# Reshaping a nanobody against a Pseudomonas cytoplasmic protein

The surface that this nanobody covered lies on a cytoplasmic protein from Pseudomonas, possibly one domain of it. It combines the N-terminal helix, the end of a later helix and neighbouring loops. All structures and binding outcomes here were computed, not measured.

Target sequence: MNHFDTELEKSLKTDNIHYERLPKKDEENLINKIQQKITFSGSQINWKILQNATDLSHIDKSLAFSEISEKLNSLGVQRVIFLGDSAIEYAYSIAIADLRRALDIFAEFPQHTYIFPEQLHWIACLAFEGHIDYADLPYDEA

Starting nanobody: QVQLQESGGGLVQPGGSLRLSCAASGTTSGLLAMGWYRQAPGKERELVASILKSDRKYYAESVEGRFTISRDNVKNTLYLQMNSLKPEDTAMYYCRDEYTKSWGQGTQVTVSS

Predicted complex (target, then binder):
């Protein structure tokens, strides 16, 4: 576990955030689902082709994080996945009640942070440079 | 591509002080997450200090209380203030942009009685 994951977990514990570090096999499955459902333009999600894509980059960060939290709460999920593309090695499952505080912590790390429910029918990205976007994704067929 | 150039190294006696600088140029994220690392001869490169987006700072135990990391985003410069230097602080010191994973070329610090 690299030093960024160590610092992240210390911060989560200090704030009494309930989290689970996902096994690498589960993380690999999530990455595969993302790659199947999402087209990337370089290092960024191609938001232009997704439904209900919303750009929050022009509003206050605190308000943007509150909107992301409200959207995820409205989906009725109990846990949310945080996945980084660089500094943080592992994916993390965060309890919905702790979501707003977790957003502040994860945004500090030098990576793009993807935030989504396990079913991956919605996704947000906190780009390290400050871009904040979210969109709907199609549901998986049974 | 970001380019990083360290300076401020040199020879100093135990108990002395040095201030390292790392000038950044090229395409950067604005020095949002940066680190100082060091490598002594025959050892692996190790983290000394890091500074995150909100100015949150982390230090290796061996330097805590003696070293201070800081940055100036107007000048695009990262700093390491090193006080109470010890012979075991002797190493090549590198700055790193933690997002792009780019390294500087290093500056030598030698602490010798």
């Amino acid at each position: 576990m690299n030093h960024f994951d160590t610092e992240l977990e210390k911060s989560l514990k200090t704030d009494n955030i309930h989290y689970e570090r996902l096994p690498k096999k589960d993380e690999e499955n999530l990455i595969n689902k993302i790659q199947q459902k999402i087209t990337f333009s370089g290092s960024q999600i191609n938001w232009k082709i997704l439904q209900n894509a919303t750009d929050l980059s022009h509003i206050d960060k605190s308000l943007a994080f509150s909107e992301i939290s409200e959207k995820l709460n409205s989906l009725g999920v109990q846990r949310v996945i945080f996945l980084g593309d660089s500094a943080i090695e592992y994916a993390y499952s965060i309890a919905i009640a702790d979501l707003r505080r977790a957003l502040d912590i994860f945004a500090e790390f030098p990576q793009h942070t993807y935030i989504f429910p396990e079913q991956l029918h919605w996704i947000a990205c906190l780009a390290f440079e400050g871009h904040i976007d979210y969109a709907d994704l199609p549901y998986d067929e049974a | 591509q970001v380019q990083l150039q360290e300076s401020g190294g040199g020879l100093v006696q135990p108990g002395g002080s040095l201030r390292l600088s790392c000038a950044a140029s090229g395409t950067t994220s604005g020095l949002l997450a940066m680190g100082w690392y060091r490598q002594a001869p025959g050892k692996e490169r190790e983290l000394v200090a890091s500074i995150l987006k909100s100015d949150r700072k982390y230090y290796a135990e061996s330097v805590e209380g003696r070293f201070t990391i800081s940055r100036d985003n107007v000048k695009n410069t990262l700093y390491l203030q090193m006080n109470s230097l010890k012979p075991e602080d002797t190493a090549m010191y590198y700055c790193r942009d933690e997002y792009t994973k780019s390294w500087g070329q290093g500056t030598q610090v030698t602490v010798s009685s």

Numbering runs sequentially along each chain rather than following an antibody scheme. The binder's CDR2 loop initially lay against target Glu7, Ser11, Glu108 and Phe109, while CDR1 and CDR3 met target Pro110 and Phe128. Each mutant was made from, and compared with, the best design so far.

## 1. L32I/S54L

With L32I/S54L in place, predicted binding was far weaker than for the starting design. Binder Leu32 had rested on target Phe128, and Ser54 had hydrogen-bonded to target Glu108. Leucine has no hydroxyl for such a bond, while isoleucine branches closer to the backbone. The mutant had no reliable pose, and either swap could have been responsible.

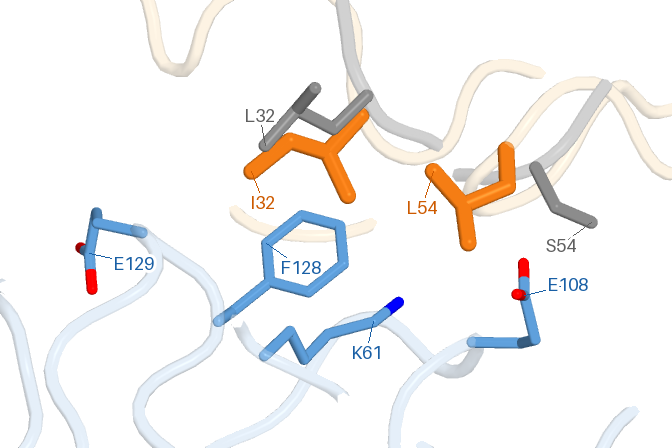
L32I/S54L overlaid on the earlier pose, with old side chains gray, new ones orange and target Lys61, Glu108, Phe128 and Glu129 blue. Only one of the repeated predictions is pictured each time, with dashes for its possible hydrogen bonds; the discussion ignores those that don't recur across predictions.

## 2. L52I

Carrying L52I, the binder was predicted to attach about as firmly as before. In CDR2, Leu52 had touched target Glu108 and Phe109; isoleucine kept only Glu108. Binder Ser50 gained a hydrogen bond to target His3, and Tyr99 traded target Glu129 for a backbone bond to Ser86. Gains and losses apparently balanced, and the starting design was retained.

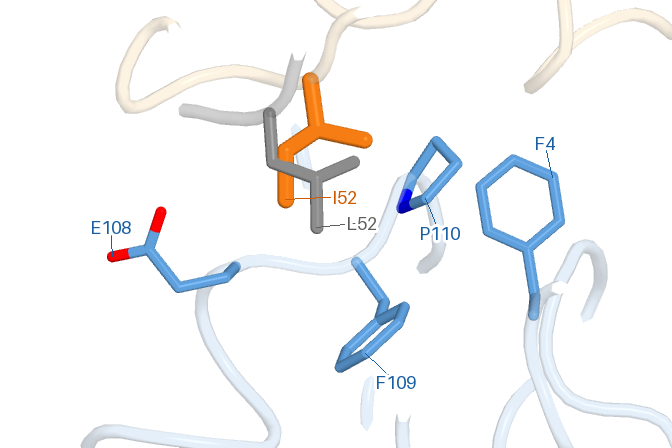
L52I beside target Phe4, Glu108, Phe109 and Pro110.

## 3. Y99G

As for Y99G, the binder ended up with worse predicted binding. Its CDR3 Tyr99 had lain against target Pro110, Phe128 and Glu129, hydrogen-bonding to the last. Glycine removes both ring and hydroxyl and loosens the backbone, which probably explains why no dependable pose emerged.

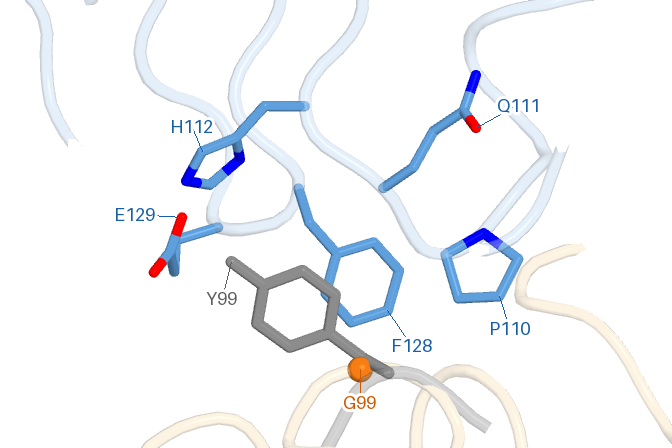
Y99G near target Pro110, Phe128 and Glu129.

## 4. K53R/Y58R

The computed verdict on K53R/Y58R was weakened binding. Binder Lys53 had hydrogen-bonded to target Glu108 and the backbone of Phe128, while Tyr58 leaned on target Glu7. Arginines might seem suited to this acidic surface, but charge helps only when the geometry fits. The pose was uncertain, leaving the two swaps' effects unresolved.

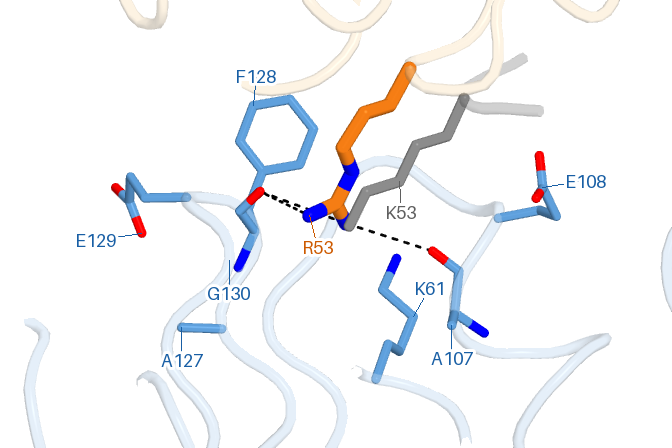
K53R near target Glu108, Phe128 and Glu129.

## 5. L52P/Y58F

L52P/Y58F was predicted to reduce affinity. Proline replaced the binder leucine lying on target Glu108 and Phe109, and phenylalanine removed the hydroxyl from the ring beside target Glu7. Proline restricts the backbone and could have distorted CDR2, but this pair, which lacked a trustworthy pose, could not establish that.

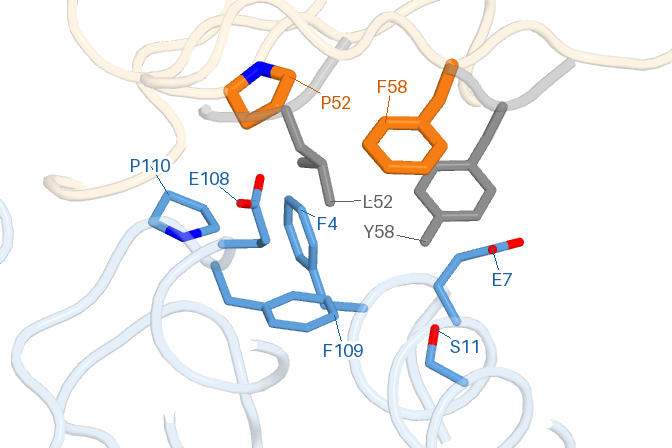
L52P/Y58F with target Glu7, Glu108 and Phe109.

## 6. L32I/E98Q

When it came to L32I/E98Q, modelled binding got much worse. Binder Leu32 had contacted target Phe128, and CDR3 Glu98 had packed against target Phe4 and Pro110. Glutamine keeps glutamate's shape without its charge. No convincing complex formed; both mutants containing L32I had now fared badly, although neither isolated it.

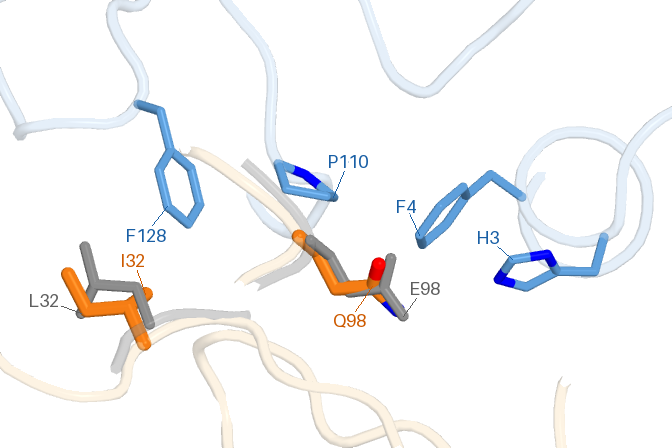
L32I/E98Q near target Phe4, Pro110 and Phe128.

## 7. A33G/L52I

With A33G/L52I in place, predicted binding was stronger, making this the best design so far. Binder Ala33 had packed on target Pro110, whereas glycine only grazed Pro110 and Phe128. Ile52 met target Phe4 and Glu108, losing leucine's contact with Phe109. Binder Ser50 hydrogen-bonded to target His3, and Tyr99 left target Glu129 and bonded to Asp85.

Since L52I alone had been neutral, the gain pointed to Gly33, at least alongside Ile52. Removing a methyl group may have let the surrounding loops settle better.

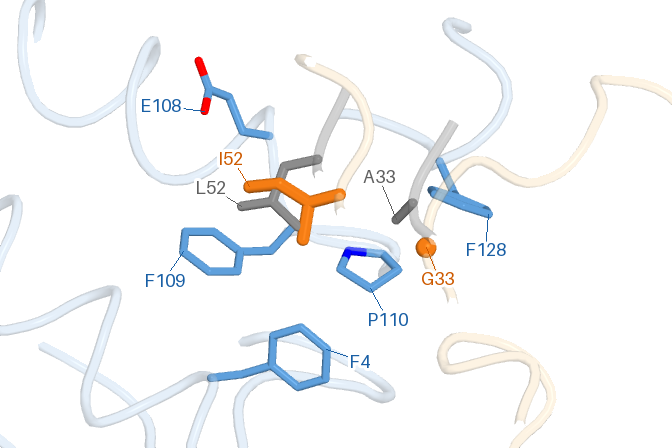
A33G/L52I with target Phe4, Glu108, Pro110 and Phe128.

## 8. I52L/Y99Q

Carrying I52L/Y99Q, the binder was expected to attach far less firmly. One swap restored the original leucine near target Glu108. The other removed binder Tyr99, which now hydrogen-bonded to target Asp85 and His112 and packed against Ser86, Pro110, Gln111 and Phe128. No secure pose was found. Glutamine cannot match a ring's broad face, making it the likelier cause, though it was not tested alone.

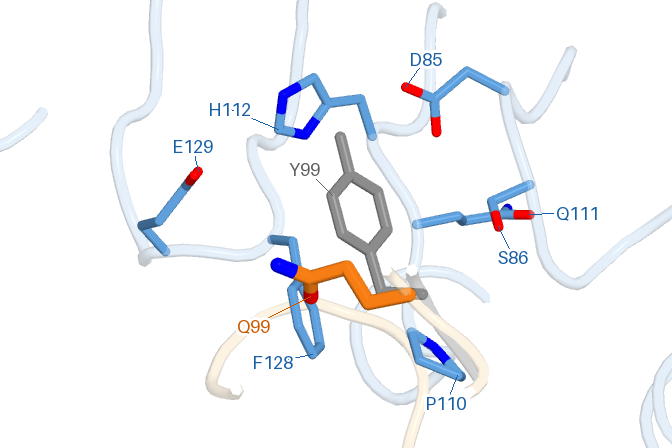
Y99Q overlaid on the earlier pose, near target Asp85, Pro110, His112 and Phe128.

## 9. S54G/Y99D

As for S54G/Y99D, the binder ended up far worse in predicted binding, without a reliable pose. Glycine removed the binder hydroxyl that bonded to target Glu108. Aspartate replaced Tyr99 with a short, negative side chain, plausibly unwelcome near target Asp85. Either change could have done the damage.

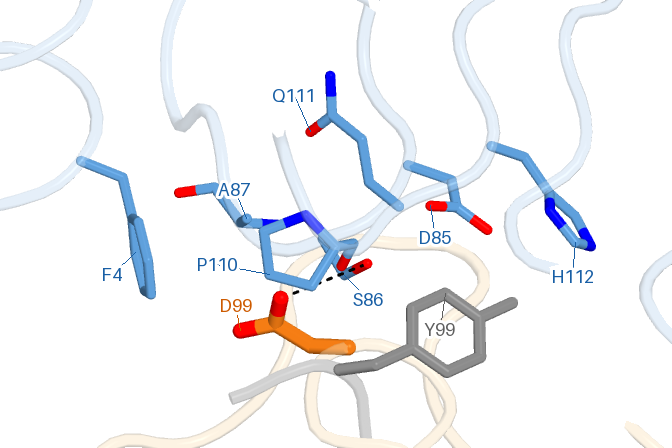
Y99D near target Asp85, Ser86, Pro110 and His112.

## 10. S50L/S54Y

The computed call for S50L/S54Y was greatly weakened binding. These CDR2 serines had hydrogen-bonded to target His3 and Glu108, respectively. Leucine cannot make such a side-chain bond, and tyrosine holds its hydroxyl much farther out. Crowding or lost bonds may explain why the mutant could not be placed with confidence.

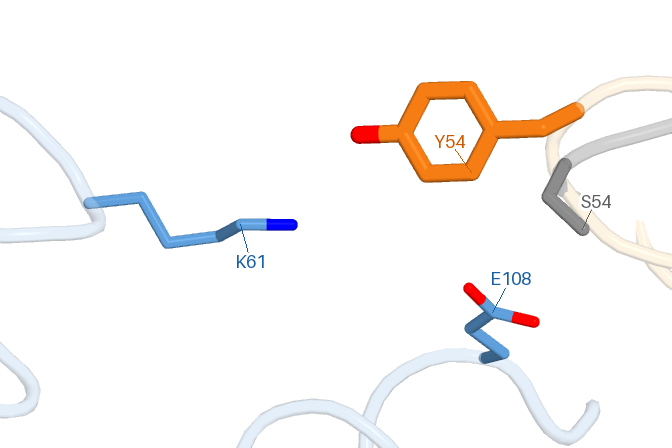
S54Y overlaid on the earlier pose, beside target Lys61 and Glu108.

## 11. Y58F

Y58F was predicted to enhance affinity and joined A33G/L52I in the best design so far. Binder Phe58 packed against target Glu7 as tyrosine had, and Ile52 gained contact with target Phe109. The hydroxyl had shown no hydrogen bond to the target, so removing it may have eased packing at little cost. This also cast more suspicion on proline in mutant 5, although that background differed.

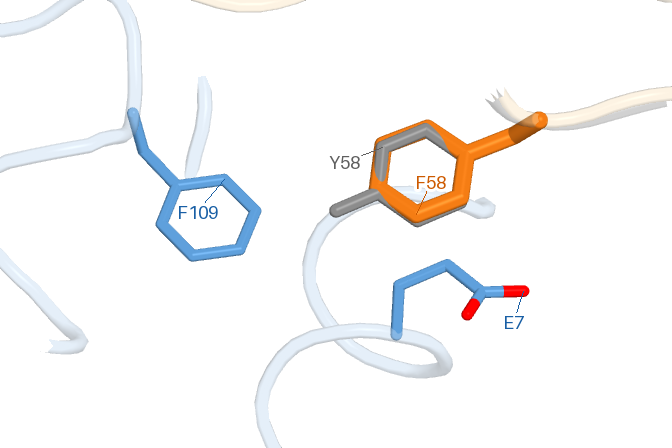
Y58F with target Glu7 and Phe109.

## 12. K101P

When it came to K101P, predicted binding fell sharply. In CDR3, binder Lys101 had only brushed target Ser86, and proline made no lasting target contact. Nearby Tyr99, however, lost its hydrogen bond to target Asp85. Proline may have reshaped the loop, showing how a peripheral residue can matter through its neighbours.

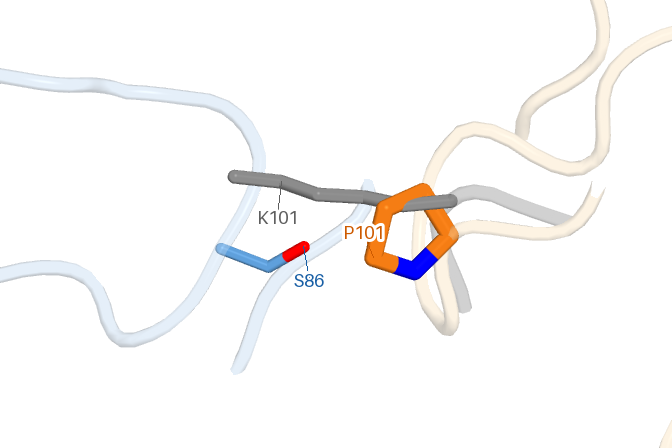
K101P beside target Ser86.

## 13. G33Y/S54H

With G33Y/S54H in place, modelled binding was much weaker than for the best design so far. Binder Gly33 had sat lightly against target Pro110 and Phe128, and Ser54 had bonded to Glu108. Both swaps put rings where small residues had been. Crowding was plausible, but without a dependable pose it could not be located.

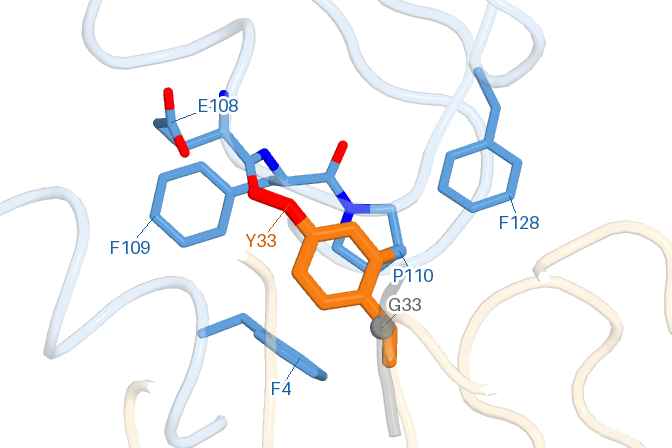
G33Y near target Phe4, Pro110 and Phe128.

## 14. L32N/S50D

Carrying L32N/S50D, the binder was predicted to attach more firmly, and both swaps were carried forward. Binder Asn32 kept leucine's contact with target Phe128. Asp50 preserved serine's hydrogen bond to target His3, a suitable partner for a carboxylate, and added packing against Phe4.

In CDR1, binder Thr28 now touched target Phe128, and Ser29 bonded to its backbone. Ile52 exchanged target Phe4 for Pro110, while Ser54 lost packing against Glu108 but kept its bond. Greater CDR1 involvement may have helped, though neither swap could be credited separately.

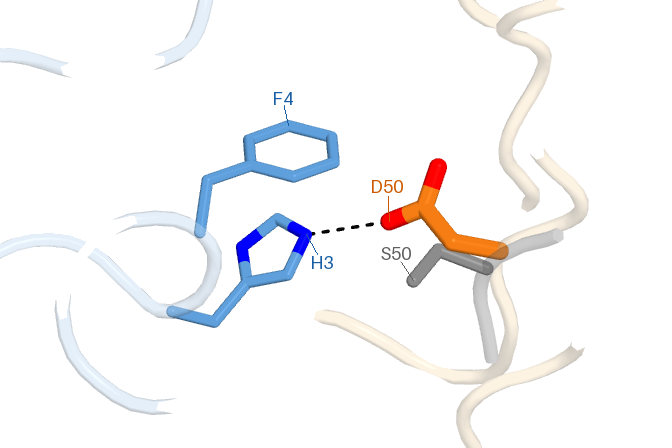
S50D beside target His3 and Phe4.

## 15. S29M/S54I

As for S29M/S54I, the binder ended up with far poorer predicted binding and no credible pose. Binder Ser29 had hydrogen-bonded to the backbone of target Phe128, and Ser54 to Glu108. Both replacements were larger and nonpolar, probably a poor match for these polar partners.

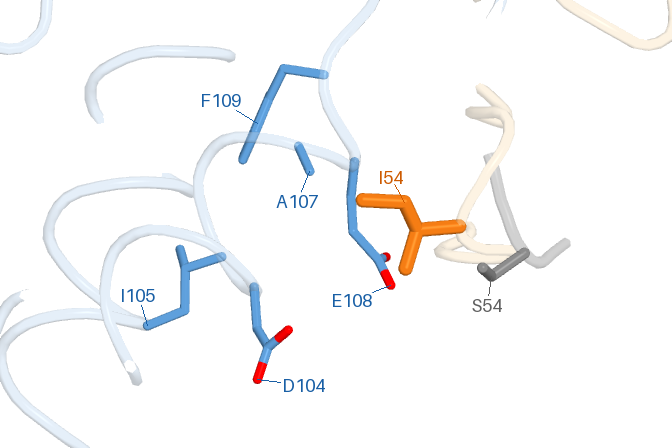
S54I overlaid on the earlier pose, near target Ala107, Glu108 and Phe109.

## 16. G33L/F58L

The modelled verdict on G33L/F58L was severely weakened binding. Leucine added bulk at binder position 33, beside target Pro110 and Phe128, and replaced the flat ring resting on target Glu7. The pose was unreliable. The result fitted a need for space at 33, but losing Phe58 could also explain it.

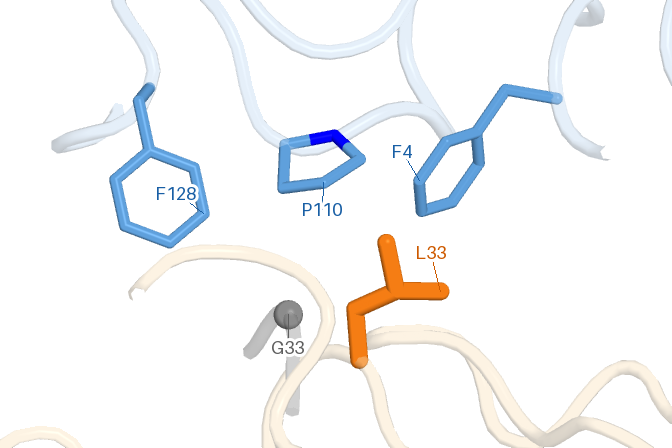
G33L with target Phe4, Pro110 and Phe128.

## 17. E98F

E98F was predicted to reduce affinity greatly. Binder Phe98 retained glutamate's packing against target Phe4 and Pro110 and its backbone bond to Ser86, and also reached His3. Binder Tyr99 gained packing on target His112 but lost its bond to Asp85, while Thr28 lost its packing on target Phe128 and Ser29 its bond to that residue. The ring may have shifted the binder, adding local contact at the expense of other loops' interactions.

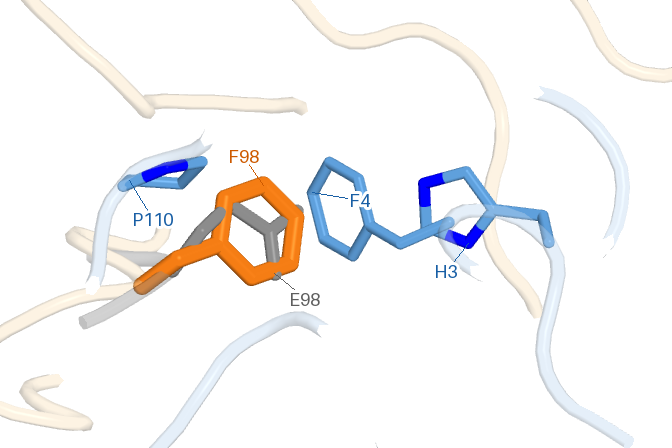
E98F beside target His3, Phe4 and Pro110.

## 18. R56F/F58Y

When it came to R56F/F58Y, computed binding got far worse. Binder Arg56 had hydrogen-bonded to target Ser11, whereas phenylalanine merely skimmed Glu7. Tyr58 touched target His3 as well as Glu7. Binder Lys53 lost its backbone bond to target Glu108, and the Thr28 packing and Ser29 bond at Phe128 disappeared. Losing arginine's polar reach may have compounded the reversal of a favourable swap.

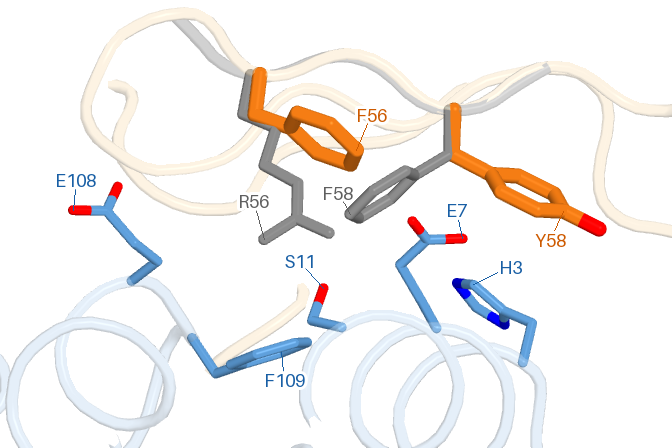
R56F/F58Y near target His3, Glu7, Ser11 and Glu108.

## What this target wants from a binder

The best design overall was mutant 14, carrying L32N/A33G/S50D/L52I/Y58F. Its predicted binding was far better than the starting nanobody's, and its interface was modelled with confidence.

Final sequence: QVQLQESGGGLVQPGGSLRLSCAASGTTSGLNGMGWYRQAPGKERELVADIIKSDRKFYAESVEGRFTISRDNVKNTLYLQMNSLKPEDTAMYYCRDEYTKSWGQGTQVTVSS

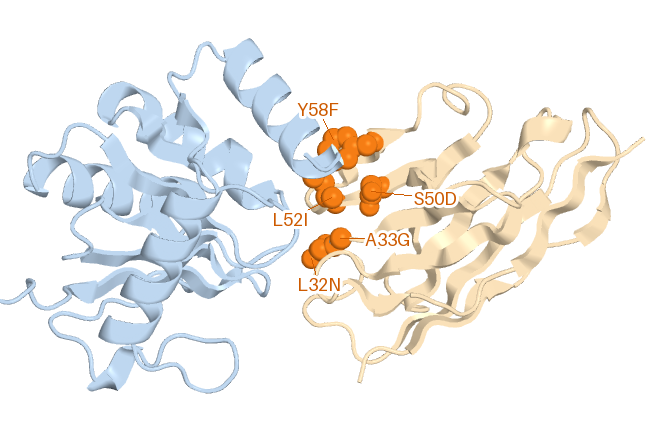
The final complex, with the target pale blue, the binder pale orange and side chains differing from the start as orange spheres.

The predictions favoured tyrosine at binder position 99, packing against target Pro110 and Phe128 and hydrogen-bonding to Asp85 and His112. Glu98 and Lys101 were best retained beside it. In CDR1, they favoured Gly33, with Thr28, Ser29 and Asn32 gathered around target Phe128.

In CDR2, the preferred arrangement put Asp50 against target His3, hydrophobic Ile52 against Glu108, Phe109 and Pro110, and the Phe58 ring on Glu7. Binder Lys53 and Ser54 hydrogen-bonded to target Glu108, and Arg56 to Ser11. Every mutant replacing Ser54 fared far worse, although each carried a second swap.

The predictions argued against removing Tyr99, placing phenylalanine at 98 or putting proline at 101. Less certainly, they disfavoured bulk at 33 and nonpolar replacements for the binder's hydrogen-bonding side chains.